Designing a minibinder for an MPN domain-containing protein

The target is an MPN domain-containing protein from Rhabditida.

Target sequence: MASNLTVKVHPVVYMTIVDSYLRRQRPTKAGQPANDKALGTLMGFYEKDAVQVTNCFAIPFSELRDDLELDDSFNQQMIQMLKRAAPTEQPVGWFYTSSDLSSNCLIYHDYYNRVINEVYLLSIFL

Starting binder sequence: MPEVTREDLEEAAKAIEKAAKERGIDLTAKVTKDNILEIKIYNYKPGEKHYFVFGSSNGYLYLYI

A model of the two together, with the target as the first chain:
Amino acid sequence: MASNLTVKVHPVVYMTIVDSYLRRQRPTKAGQPANDKALGTLMGFYEKDAVQVTNCFAIPFSELRDDLELDDSFNQQMIQMLKRAAPTEQPVGWFYTSSDLSSNCLIYHDYYNRVINEVYLLSIFL
Amino acid sequence: MPEVTREDLEEAAKAIEKAAKERGIDLTAKVTKDNILEIKIYNYKPGEKHYFVFGSSNGYLYLYI
Repeated sequence: MASNLTVKVHPVVYMTIVDSYLRRQRPTKAGQPANDKALGTLMGFYEKDAVQVTNCFAIPFSELRDDLELDDSFNQQMIQMLKRAAPTEQPVGWFYTSSDLSSNCLIYHDYYNRVINEVYLLSIFL
Repeated sequence: MPEVTREDLEEAAKAIEKAAKERGIDLTAKVTKDNILEIKIYNYKPGEKHYFVFGSSNGYLYLYI
């Protein structure tokens, strides 16, 4: 039976995504191009008819033409650290700062589908 | 760190509704008094996987839940 779902995105999430985007534009090593996008994990919790998105963090990743790599170890460590600070929070989604809904989104979707498999009830394809 | 204004959030809400309409997704979006971006998705089926990818021409926000 279908029902309505409310997604509530708290201000810290939006601000952190913008900050992550701005930091991605700065080279960190001599001569190497900076990643032009930010990728990260959304934290929050599920309620009866809602999901609260209460925190997030960027993760290190690289996008070469045929070689997409993200830092799963960093992701898991951050999830554990944030859960110690706020035990009711769990991964609920992901963010990606790109105007291009390319095939890369499908690859990150597959990754996060495996990371968030305990919360299958709140994944929506667009 | 750049500030995110209420106007920025309201523009994001409009962009989300526009993107949803283009994809045939029945939802509304608004900004609450507490500056929470609130997205109501109609006809959501529990147990189905759904992903939100929200974009702005300014590159500020893609949400995937």

All structures and effects on binding described here are computed predictions, not measurements.

Does Phe52→Glu + Ser56→His render the binder less effective at binding the target?

Prediction: No, about equally effective. Neither original residue holds a lasting contact with the target. Glu52 only grazes target Leu101, and His56 stays out of the interface. The binder settles differently, trading some contacts for others. The parent, meaning the best design so far, remains the starting sequence.

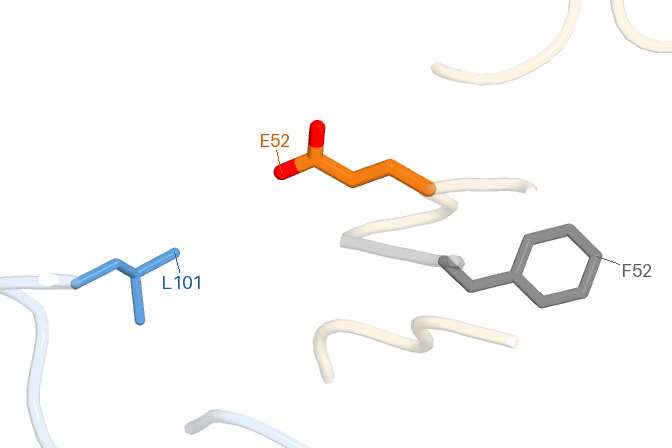
Phe52→Glu near target Leu101, with the old binder overlaid on the new pose, the old side chain gray, the new one orange and the target's residues blue. Here and below, any dashes link polar atoms that lie close in one sampled model; the discussion ignores those that don't recur across predictions.

Asn58→Tyr + Leu61→Phe: keep or toss, binding-wise?

Prediction: Keep; binding improves. Asn58, in a binder loop, has no regular partner, whereas Tyr58 lies against target Val18 and Leu22. Leu61 rests on target Ile17, and Phe61 extends that contact to Tyr14, Val18 and Leu126. The rings plausibly bury more of the target helix's hydrophobic face, though neither swap can be credited alone. This design becomes the parent.

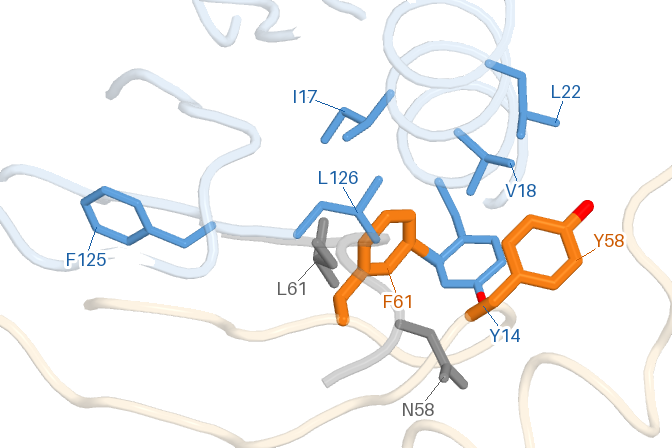
Asn58→Tyr + Leu61→Phe with target Tyr14, Ile17, Val18, Leu22 and Leu126.

What is the impact of Tyr62→Gln on binding strength?

Prediction: Binding strength is essentially unaffected. Tyr62, on the binder's last strand, makes a backbone hydrogen bond with target Phe125 and leans on it and Leu126. Gln62 pairs with and rests against target Tyr96 instead. One backbone pairing appears to substitute for another, and the parent stays.

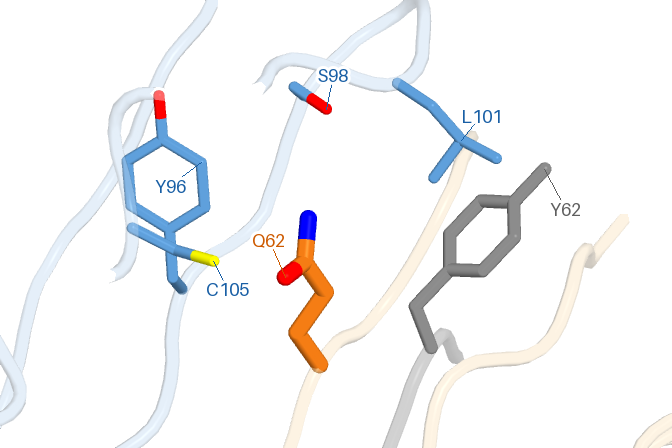
Tyr62→Gln with target Tyr96, Ser98, Leu101 and Cys105, the old binder overlaid on the new pose.

What does Tyr64→Phe do to the strength of the complex?

Prediction: Nothing notable. Tyr64 pairs with the backbone of target Ser123 and contacts Phe125. Phe64, lacking the hydroxyl, pairs with and lies against target Trp94. Again the last strand changes partners without evident advantage, so the parent keeps Tyr64.

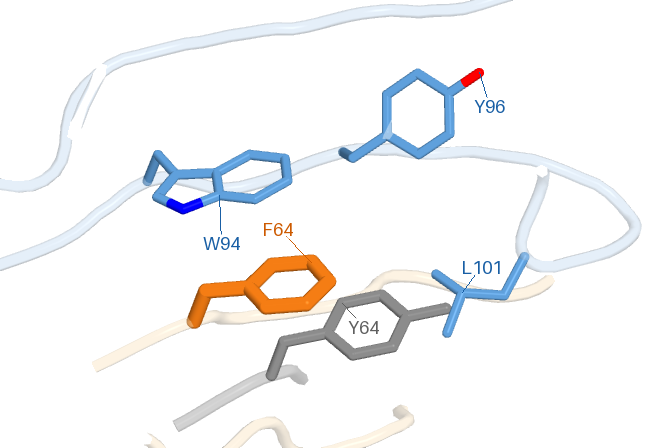
Tyr64→Phe with target Trp94, Tyr96 and Leu101, the old binder overlaid on the new pose.

How does Lys45→Val + Tyr60→Trp change affinity for the target?

Prediction: It probably leaves it unchanged. Val45 gives up the lysine's contact with target Ala2. Where Tyr60 only brushes target Leu126, Trp60 meets Asp100 and Leu101 and bonds to Ser98 through the backbone. The added contacts bring no net benefit, and neither swap is carried forward.

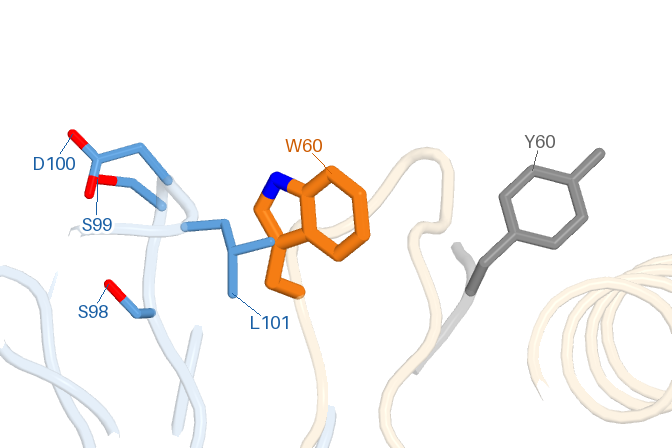
Tyr60→Trp with target Ser98, Ser99, Asp100 and Leu101, the old binder overlaid on the new pose.

Does Val4→Ile make the binder less effective at binding?

Prediction: No, about equally effective. Val4 sits against Tyr14 and Met15 of the target helix, and isoleucine, one carbon larger, also reaches Val18. Either branched hydrophobic side chain seems to suit this patch. Val4 stays.

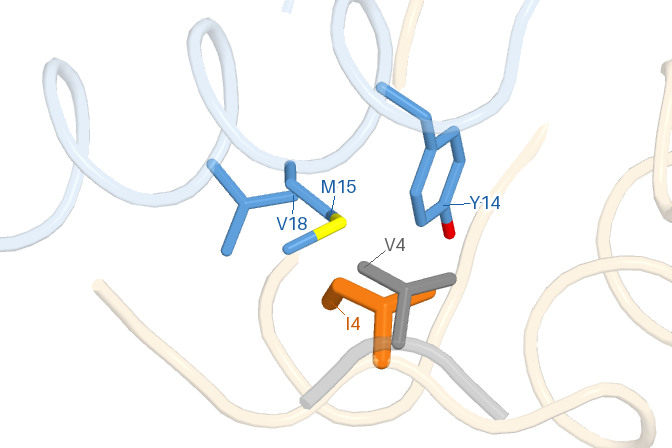
Val4→Ile with target Tyr14, Met15 and Val18.

Asn35→Tyr + Ile65→Phe: keep or toss?

Prediction: Either; binding is about the same. Binder residue 35 touches target Pro11 in both forms. At the binder's C-terminus, Ile65 contacts target Val7 and Leu122 and pairs with Ser123, while Phe65 contacts Val7 and Val53. This looks like an even trade between hydrophobic neighbors, and the parent is retained.

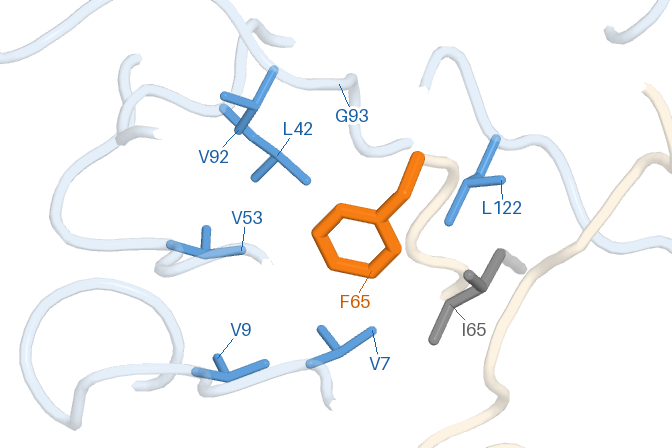
Ile65→Phe with target Val7, Val53, Leu122 and nearby residues, the old binder overlaid on the new pose.

What impact does Leu37→Ile + Tyr51→Trp have on binding strength?

Prediction: Essentially none. Ile37 preserves the backbone hydrogen bond to target Val9, as one expects of a residue that favors strands. Tyr51 only skims target Trp94 and Ser123, and Trp51 finds no lasting partner, so little seems to be at stake. Neither swap is adopted.

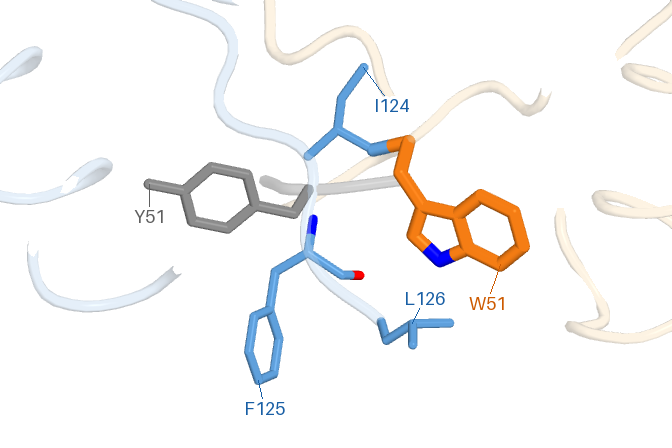
Tyr51→Trp with target Ile124, Phe125 and Leu126, the old binder overlaid on the new pose.

What does Ile41→Gln + Tyr44→Ser do to the strength of the complex?

Prediction: Nothing notable. Both positions lie on the binder's second strand and keep their backbone bonds, 41 to target Leu5 and 44 to target Ser3. Serine loses the ring's contacts with target Leu5 and Tyr120, while binder His50 picks up Leu5. Backbone pairing may matter more here than hydrophobic bulk. The parent is unchanged.

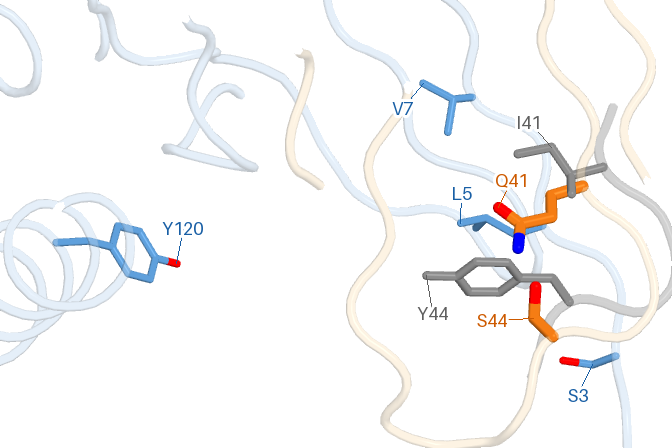
Ile41→Gln + Tyr44→Ser with target Ser3, Leu5, Val7 and Tyr120.

How does Tyr44→Trp change affinity?

Prediction: It probably stays the same. Trp44 retains the backbone bond to target Ser3 and the contact with Leu5, and exchanges Tyr120 for Leu122. A larger ring apparently offers nothing extra, and the parent keeps its tyrosine.

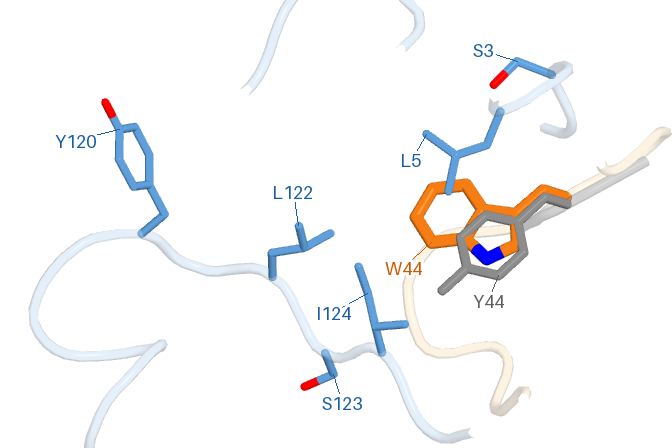
Tyr44→Trp with target Ser3, Leu5, Tyr120 and Leu122.

Does Tyr42→Phe render the binder less effective at binding?

Prediction: No, about equally effective. Tyr42, on the second strand, rests on target Asn4, whereas Phe42 makes only glancing contact with Ser3 and Asn4. The hydroxyl and the closer fit seem dispensable. The parent stands.

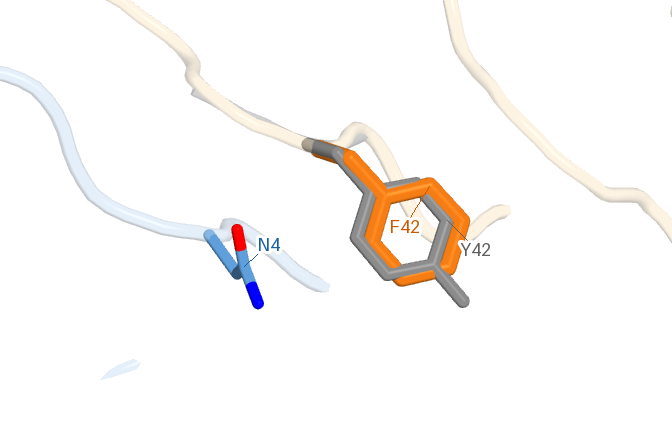
Tyr42→Phe beside target Asn4.

Pro46→Asn: keep or toss, for binding?

Prediction: Either; binding is little affected. This loop proline lightly brushes target Met1, Val119 and Tyr120, and asparagine holds none of them. The binder repositions, bringing its Tyr60 against target Asp100 and Leu101 while its Tyr62 and Tyr64 leave target Phe125. These changes may cancel, and Pro46 stays.

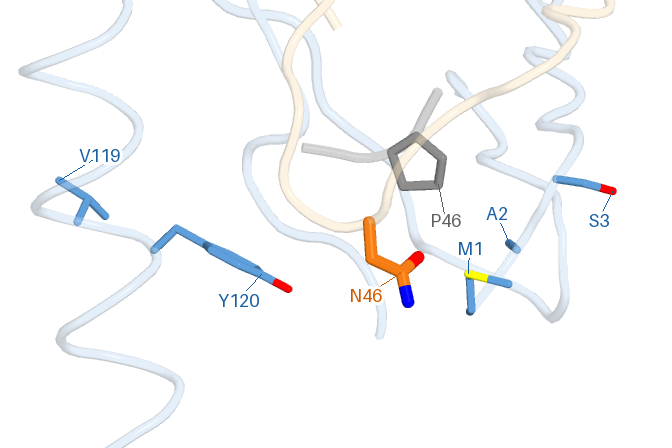
Pro46→Asn with target Met1, Ala2, Ser3, Val119 and Tyr120.

What is the impact of Val4→Trp + Phe61→Met on binding strength?

Prediction: Binding strength decreases. Trp4 keeps target Tyr14 and Met15 and adds Val18, as isoleucine does. Met61, however, leaves the target helix residues Tyr14, Ile17 and Val18 for the strand residues Val9 and Leu42. The binder moves, and its Asn43 loses a hydrogen bond to target Asn4. Losing the ring against the helix is a plausible cause, but the bulk of Trp4 could contribute too. Both swaps are dropped.

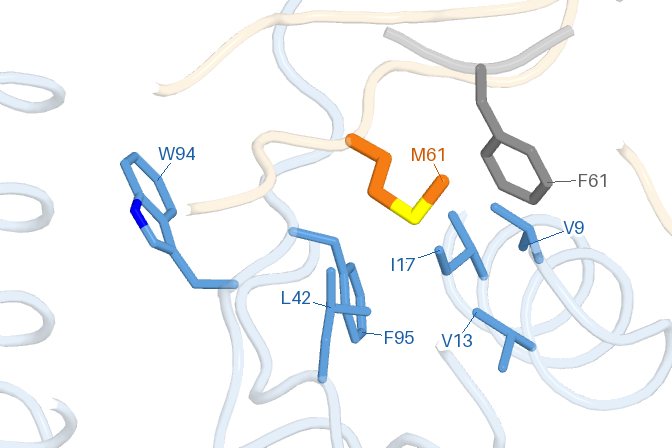
Phe61→Met with target Val9, Ile17, Leu42 and nearby residues, the old binder overlaid on the new pose.

What does Tyr44→Gln do to the strength of the complex?

Prediction: It strengthens it. Gln44 gives up target Tyr120 but keeps the Leu5 contact and the backbone bond to Ser3, and adds another hydrogen bond to Ser3. Glutamine seems to offer both reach and a well-placed polar tip, since tyrosine, serine and tryptophan all lack that extra bond. Elsewhere, binder Phe52 meets target Val7 and binder Tyr58 engages target Tyr21, although those contacts also arise in neutral steps. This design becomes the parent.

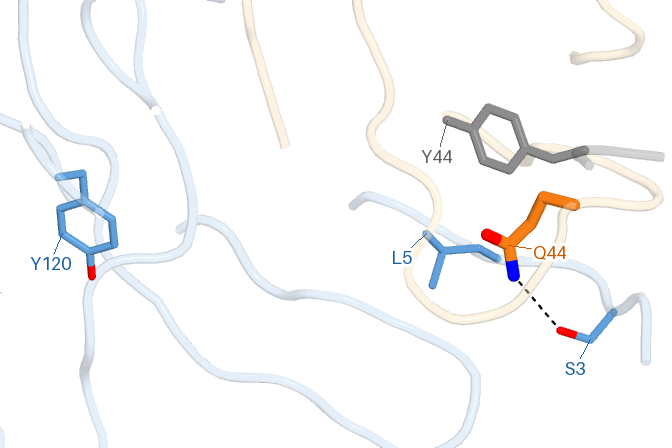
Tyr44→Gln with target Ser3, Leu5 and Tyr120.

How does Tyr64→Phe change affinity in this new parent?

Prediction: It probably leaves it unchanged. Here both residues pair with target Trp94 and lie against it, tyrosine also touching His109 and phenylalanine Cys105. The hydroxyl thus appears optional in both backgrounds. Tyr64 stays.

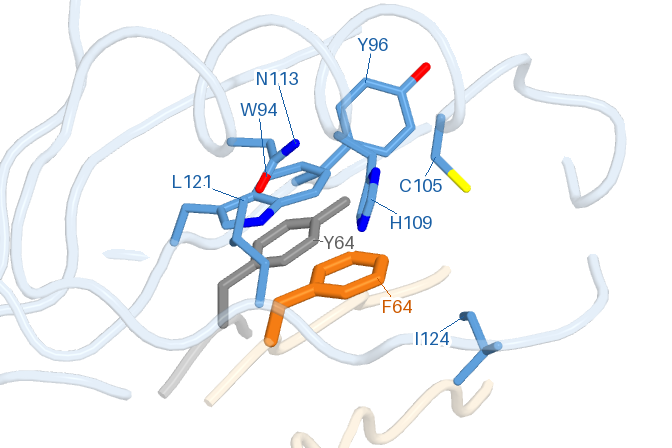
Tyr64→Phe with target Trp94, Cys105, His109 and their neighbors.

Does Tyr58→Gln + Phe61→Tyr make the binder less effective at binding?

Prediction: Yes, less effective. Gln58 preserves a backbone hydrogen bond to target Tyr21 but loses the ring's contacts with Val18, Tyr21 and Leu22. Tyr61 keeps target Tyr21 and Thr97 but no longer covers Tyr14, Ile17 and Val18. The binder's N-terminus also loses contacts with target Met15 and Asp19. Added polarity probably suits this hydrophobic face poorly, though the two effects cannot be separated. The parent is retained.

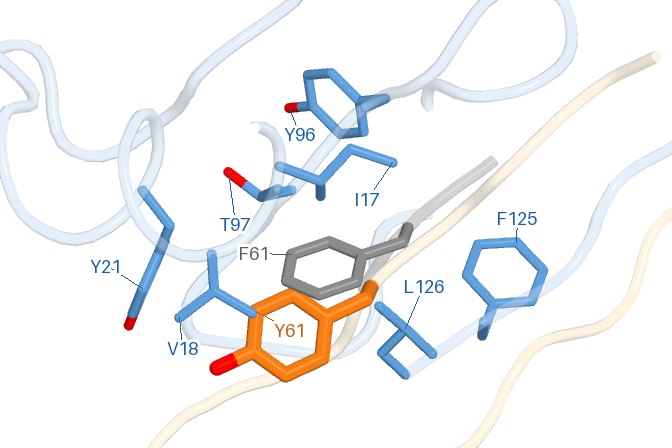
Phe61→Tyr with target Ile17, Val18, Tyr21, Thr97 and their neighbors.

Ile39→Phe: keep or toss, binding-wise?

Prediction: Toss; binding worsens. Phe39, in the middle of the second strand, keeps the backbone bond to target Val7 and now also presses against that residue, so the local contacts do not explain the loss. Farther away, binder Gln44 loses its extra bond to target Ser3, and binder Met1 leaves target Met15. The larger ring may nudge the strand out of its preferred position. Ile39 stays.

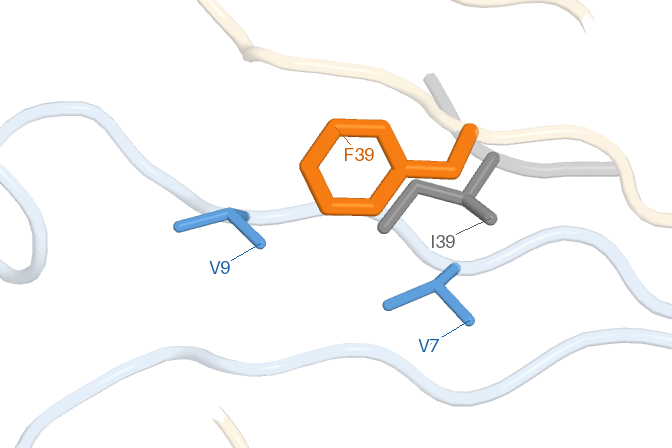
Ile39→Phe with target Val7 and Val9.

The best design overall carries Asn58→Tyr + Leu61→Phe + Tyr44→Gln. It is predicted to bind better than the starting design, and its interface is modelled with confidence.

Final binder sequence: MPEVTREDLEEAAKAIEKAAKERGIDLTAKVTKDNILEIKIYNQKPGEKHYFVFGSSYGYFYLYI

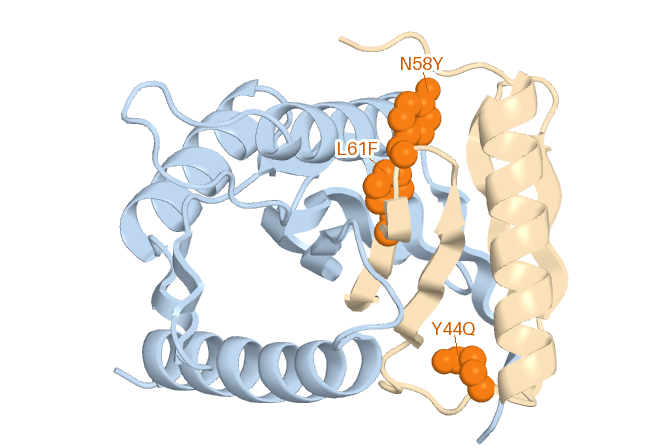
The whole final complex, with the target pale blue, the binder pale orange and the side chains that differ from the start as orange spheres.

What, then, does this target want from a binder? The predictions favor backbone pairing along two strands. Binder residues 37, 39, 41, 43 and 44 run along the target from Val9 to Ser3, while binder residues 60, 62 and 64 pair with target Ser98, Tyr96 and Trp94. Many of these positions tolerate other side chains, but the predictions prefer glutamine at 44, which can hydrogen bond to target Ser3, and isoleucine over phenylalanine at 39.

They also favor hydrophobic cover for the target helix from Tyr14 to Leu22, supplied by binder Tyr58 and Phe61 together, with valine or isoleucine at position 4. Extra aromatic bulk at binder positions 44, 51, 60 or 65 brings no predicted gain in the combinations tried. The changes to avoid, by these predictions, are a bulky ring at 39 and the pairs that draw position 61 away from target Tyr14, Ile17 and Val18: binder Trp4 with Met61, and Gln58 with Tyr61.